# A helical minibinder for an arthropod UBC domain

The target was an arthropod protein containing a UBC core domain, the fold of ubiquitin-conjugating enzymes. Its site combined a helix bearing both hydrophobic and polar side chains, a nonpolar stretch near the N terminus, and a neighbouring loop.

Target sequence: MAAKDVVIPRNFVLLQELEDGQKGSADGCITWGPENDSDMSLSHWRAVIVGPAHTPYANHMYNVGVNCGHNYPDERPTVRFLSAIRLNGVNETTGAVDPNKYPALSRWQRHYTIKTVLMELRAAMAAVRGNARHGQQSRLATAFH

Starting binder: MRRRRRLSEEELEELLEQMMEEGRSPREIYRIFFAGLVEEEDPEEREEELAEEEPRLQRLWMRLRRRRR

A model of the two together, with the target as the first chain:
Amino acid sequence: MAAKDVVIPRNFVLLQELEDGQKGSADGCITWGPENDSDMSLSHWRAVIVGPAHTPYANHMYNVGVNCGHNYPDERPTVRFLSAIRLNGVNETTGAVDPNKYPALSRWQRHYTIKTVLMELRAAMAAVRGNARHGQQSRLATAFH
Amino acid sequence: MRRRRRLSEEELEELLEQMMEEGRSPREIYRIFFAGLVEEEDPEEREEELAEEEPRLQRLWMRLRRRRR
């Protein structure tokens, strides 16, 4: 019997992420779930990131689309902000996240998950310090990696 | 040729619901079904049964999840 050595198939990997997404992150700042609960492929996901306090993103929720292709999790997902955002590595017009700007995507490993990617995006947001309206913003520090 | 009896939709649903109530994860449940539902020494018969059961398990899981809301 080789049950311990069985590679978990794509659909059960994504079922696990479905269950995890309802709980969200421990701090409640990230949740994710399928765009269509009836879609058996579990390819298209919608996530919400709560903008970190003391940043330009504070007091906003950001919608993020995540698409897991047929070769997921062997291949990374694609990611797009659906809400308008100014963040390094995110196209301001399309919302597309440049995988070369985020290690979770550029150095994707099959044990990474949708949560992994969302947590890294939120960490990038948190590194951008927002000043009071009359002060400077620290976005450039985030842009240097 | 007589094969091992496949679980009916109702039997599989009851078993899956019980595992979900026990808090077992989808990965854990997959391993259990792979080891417990198909006790085959013949790899071809095991693959055939898994190919039929994996989509059924996913379908049932998503239906049960929806009802637990």

Initially, the binder's second helix lay against target Val6, Ile8 and Pro9 and reached the target helix. Its third helix covered target Phe12, Leu15 and Met40 and formed salt bridges with Glu19 and Asp37.

All structures and outcomes here were computed, and none was measured in an assay. Each candidate was made by changing the best binder so far, called the reference, and was compared with it.

## The hydrophobic centre

In the first candidate, tyrosine 30 was changed to phenylalanine, and predicted binding was weaker. From the second helix, the tyrosine had rested against target Val6, Ile8, Pro9 and Phe12. Without its hydroxyl, the binder could not be placed reliably. The tyrosine was retained, although no identified hydrogen bond explained its advantage.

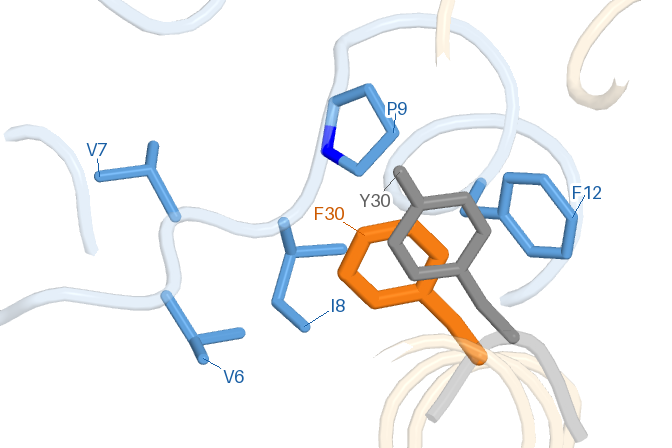
Tyrosine 30 (old side chain, gray) to phenylalanine (new, orange), beside target Val6, Ile8, Pro9 and Phe12 (blue). Each close-up shows one of several predicted models, with close polar atoms joined by dashes; the text counts only contacts that most of the models share.

Changing arginine 31 to glycine and glutamine 58 to methionine reduced predicted binding. The arginine had touched target Ile8, while the glutamine, in the third helix, had hydrogen-bonded to target Asn11 and the Met40 backbone. Glycine can destabilize a helix and methionine cannot replace those bonds, but no dependable model of the complex emerged to support either explanation.

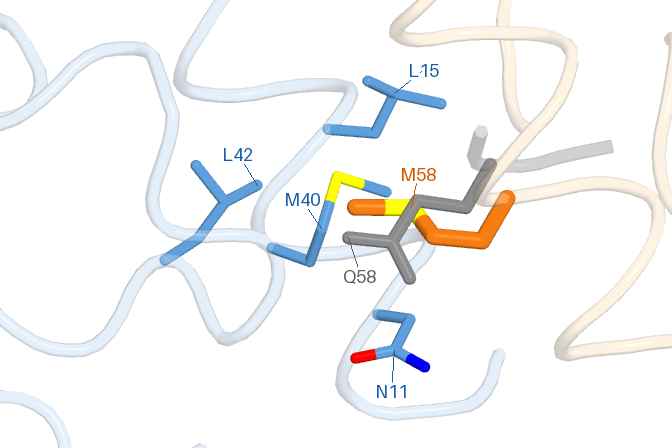
Glutamine 58 to methionine, near target Asn11, Leu15, Met40 and Leu42.

Arginine 27 to leucine, together with arginine 66 to leucine, was predicted to be tolerated. Binder Leu27 met target Ile8 and Gln16 as the arginine had, Leu66 settled against target Asp37, and Met62 reached target Leu42. The extra packing brought no clear benefit, so the starting design remained the reference.

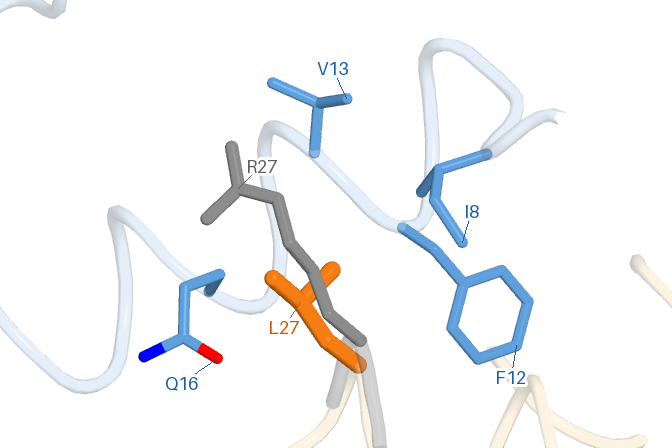
Arginine 27 to leucine, with target Ile8, Phe12 and Gln16.

With arginine 27 changed to glutamate and glutamine 58 to phenylalanine, predicted binding was stronger. Binder Glu27 touched target Ile8 but no longer Gln16. Binder Phe58 gave up the glutamine's hydrogen bonds, stayed against target Asn11, Leu15 and Met40, and extended to Phe12 and Leu42. Binder Glu54 also met target Phe12. The ring plausibly filled a hydrophobic hollow between the target's helix and loop, though this pairing could not apportion the gain. Both changes entered the reference.

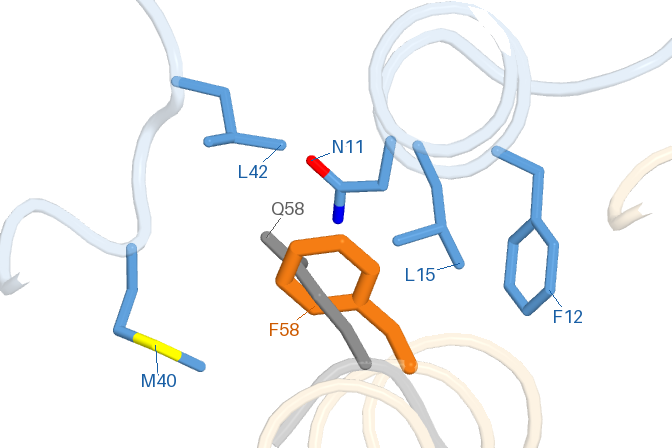
Glutamine 58 to phenylalanine, among target Asn11, Phe12, Leu15, Met40 and Leu42.

The candidate combining arginine 31 to glutamate with methionine 62 to tyrosine scored below the new reference. Binder Glu31 kept target Ile8 but lost Val6. Binder Tyr62 stayed on target Met40 and Leu42 and hydrogen-bonded to the Asp37 backbone, but lost the methionine's contact with target Leu18. Poorer packing at either position may have outweighed the new bond.

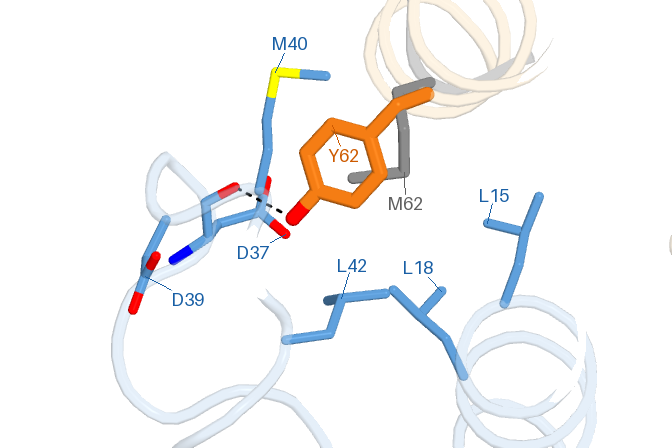
Methionine 62 to tyrosine, facing target Leu18, Asp37, Met40 and Leu42.

## The rim, from target Val6 to Glu19

Valine 38 to isoleucine and arginine 66 to leucine left predicted binding essentially unchanged, and neither was kept. The valine had only grazed target Val6, and the arginine target Asp37 and Met40; their replacements made no lasting contact. The salt bridge from binder Arg69 to target Asp37 also disappeared, at no evident cost.

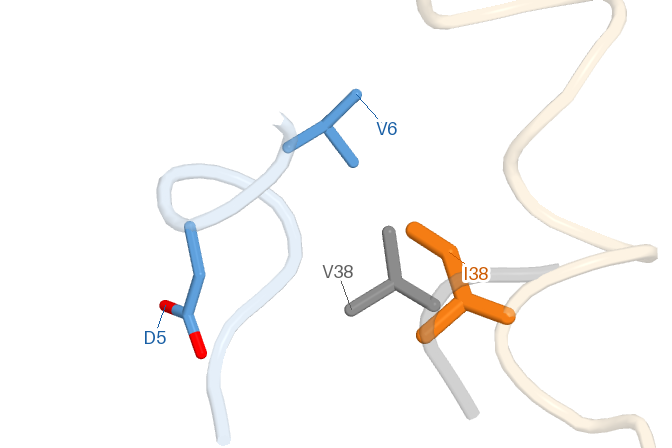
Valine 38 to isoleucine, near target Asp5 and Val6.

Serine 25 to glycine, in the loop before the second helix, was predicted to be advantageous and was adopted. Both residues merely brushed target Gln16, but nearby binder Glu27 now leaned on Gln16 and formed a backbone hydrogen bond with it. The benefit was probably indirect, with glycine permitting a turn that seated the start of the helix better.

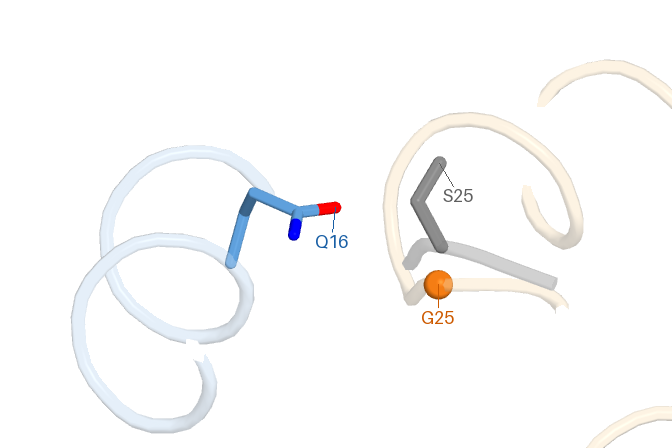
Serine 25 to glycine, beside target Gln16.

Changing glycine 25 to asparagine and tryptophan 61 to tyrosine improved predicted binding, and this candidate became the reference. Asparagine, which like glycine accommodates unusual turn geometry, packed against target Gln16. Binder Tyr61 preserved the tryptophan's contacts with target Leu15 and Glu19, including the hydrogen bond to Glu19. Elsewhere, binder Val38 met target Val6, while binder Glu54 and Arg65 gained hydrogen bonds to target Asn11 and Gln22, respectively. The smaller ring may have let the helices settle, but either change could have been responsible.

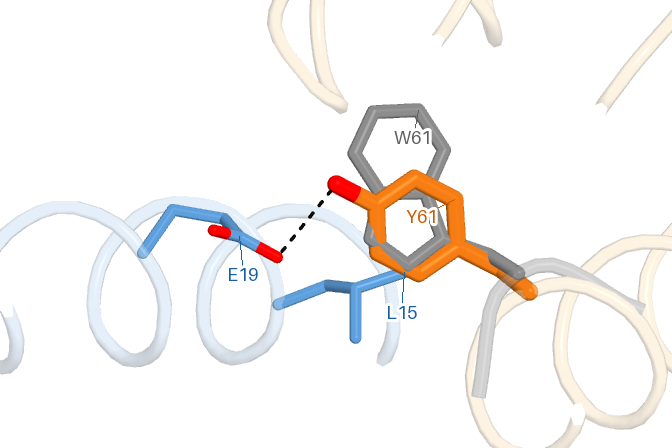
Tryptophan 61 to tyrosine, against target Leu15 and Glu19.

## Near the target's N terminus

Glutamine 18 to glutamate with alanine 35 to glutamate scored about level with the reference and was not retained. These positions, in the first and second helices, had no persistent target contact before or after, although binder Glu54 gained packing against target Asn11.

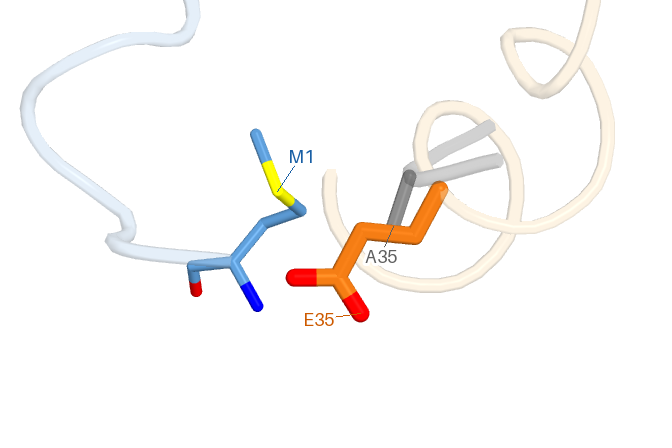
Alanine 35 to glutamate, with target Met1.

When alanine 35 to glutamate was paired with glutamate 39 to alanine, predicted affinity was much the same. Binder Glu35 skimmed target Ala3, position 39 stayed out of steady contact, and binder Val38 slipped off target Val6. This end of the second helix appeared to contribute little, and the reference stood.

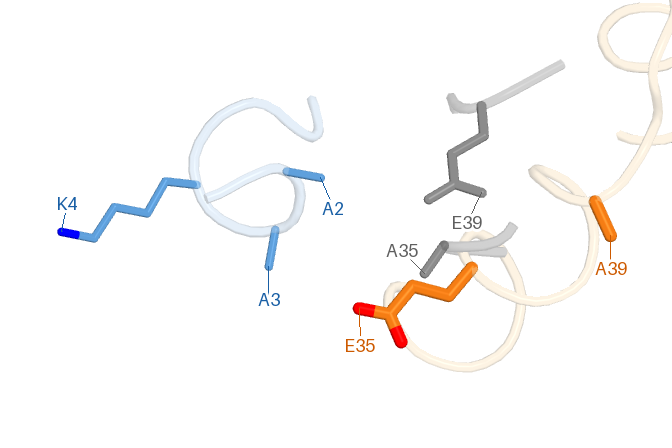
Alanine 35 to glutamate and glutamate 39 to alanine, near target Ala2, Ala3 and Lys4.

## Along the binder's third helix

Phenylalanine 58 to leucine lowered predicted affinity. Leucine still touched target Asn11, Leu15 and Met40 but fell short of Phe12 and Leu42. Losses elsewhere included binder Glu54's hydrogen bond to target Asn11 and binder Arg68's salt bridge with target Glu19. This single change suggested that hydrophobicity was not enough, and that the ring's reach mattered.

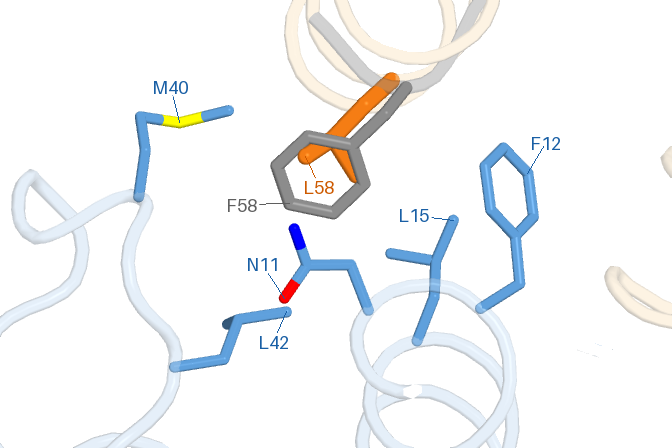
Phenylalanine 58 to leucine, among target Asn11, Phe12, Leu15, Met40 and Leu42.

The combination of glutamate 54 to threonine and arginine 65 to leucine was predicted to be damaging. The shorter threonine kept target Phe12 but lost Pro9 and the bond to Asn11. The arginine had lain across target Leu18, paired with Glu19 and hydrogen-bonded to Gln22, whereas the uncharged leucine hardly reached that surface. Binder Arg68 also lost its bridge to target Glu19.

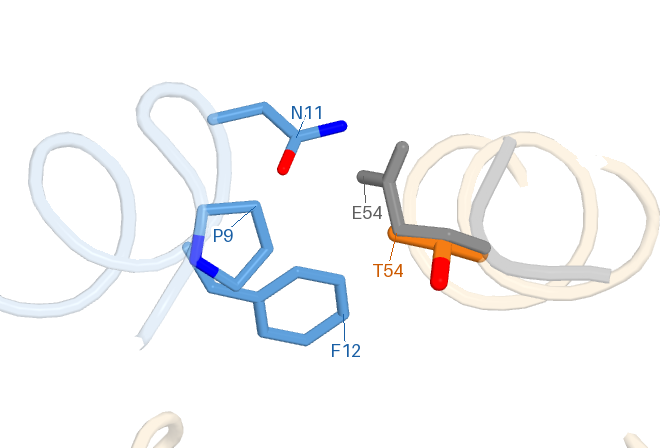
Glutamate 54 to threonine, beside target Pro9, Asn11 and Phe12.

After glutamate 54 was changed to arginine and methionine 62 to leucine, predicted binding was far weaker. Binder Arg54 retained only target Pro9, while Leu62 touched target Leu15 and Met40 as methionine had. The salt bridges from binder Arg68 and Arg69 to target Glu19 and Asp37 vanished. Either the charge reversal or the branched leucine could have displaced the helix.

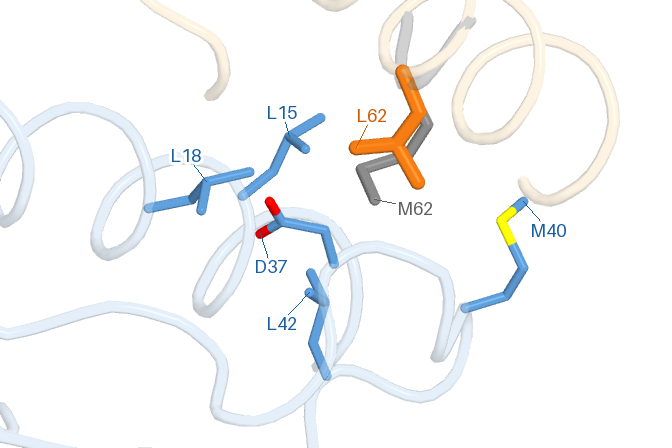
Methionine 62 to leucine, near target Leu15, Leu18, Met40 and Leu42.

On its own, methionine 62 to serine reduced predicted binding. The small polar side chain scarcely reached target Leu15 and Met40, and binder Glu54 and Arg68 lost their polar links to target Asn11 and Glu19. Methionine's long, flexible, nonpolar chain seemed to fit this patch better.

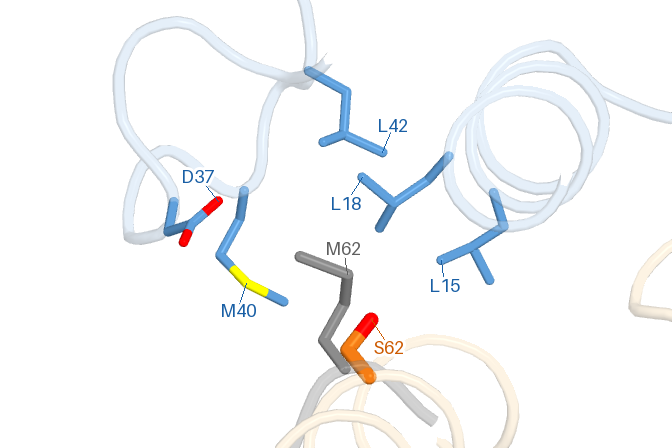
Methionine 62 to serine, near target Leu15, Leu18, Met40 and Leu42.

Glutamate 54 to threonine, now with arginine 69 to glutamine, was predicted to be tolerated, leaving the reference in place. Threonine again held only target Phe12, and the binder's terminal residue exchanged its bridge with target Asp37 for a glancing contact with Gln22. By inference, the earlier threonine candidate had suffered mainly from losing binder Arg65.

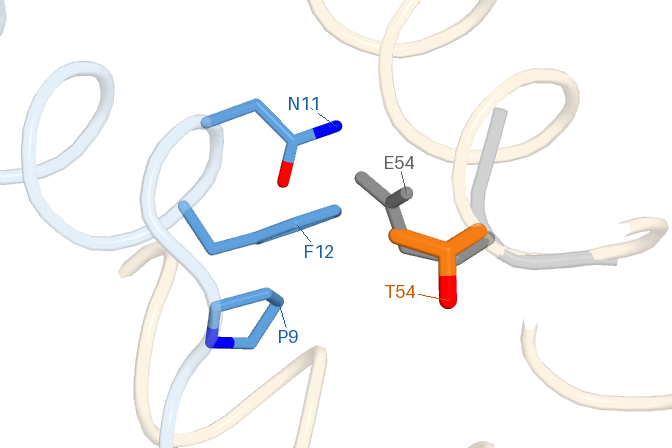
Glutamate 54 to threonine, with target Pro9, Asn11 and Phe12.

Alanine 35 to glutamate and glutamate 52 to asparagine left predicted binding about unchanged and were not adopted. Neither position engaged the target steadily in either form, and binder Val38 again left target Val6 without apparent penalty.

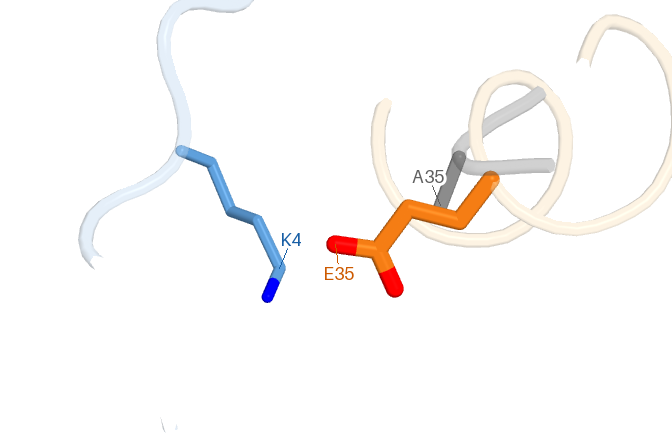
Alanine 35 to glutamate, with target Lys4.

## The interface as a whole

The best design was the eighth candidate, whose predicted binding was far stronger than the starting binder's. Its net changes were serine 25 to asparagine, arginine 27 to glutamate, glutamine 58 to phenylalanine and tryptophan 61 to tyrosine, and its interface was modelled with confidence.

Final binder: MRRRRRLSEEELEELLEQMMEEGRNPEEIYRIFFAGLVEEEDPEEREEELAEEEPRLFRLYMRLRRRRR

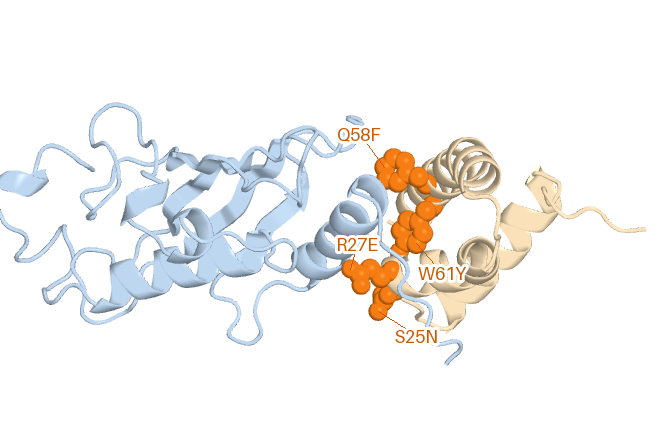
The final complex, with the target pale blue, the binder pale orange and side chains that differ from the start as orange spheres.

The predictions favored a hydrophobic centre built from binder Tyr30 on target Val6, Ile8, Pro9 and Phe12, binder Phe58 spanning target Phe12 to Leu42, and binder Met62 over target Leu15 and Met40. Around it, they favored a turn-forming glycine or asparagine at binder position 25, a hydrogen-bonding aromatic such as tyrosine at 61, and probably arginine at 65, the latter two facing target Glu19.

The changes to avoid were removing the hydroxyl at binder position 30, the ring at 58 or the nonpolar bulk at 62. Replacing binder Arg31 or placing arginine at 54 was also suspect, though each was tested only alongside another change. Peripheral binder positions, including 35, 38, 39, 66 and 69, accepted the substitutions tried with little predicted effect.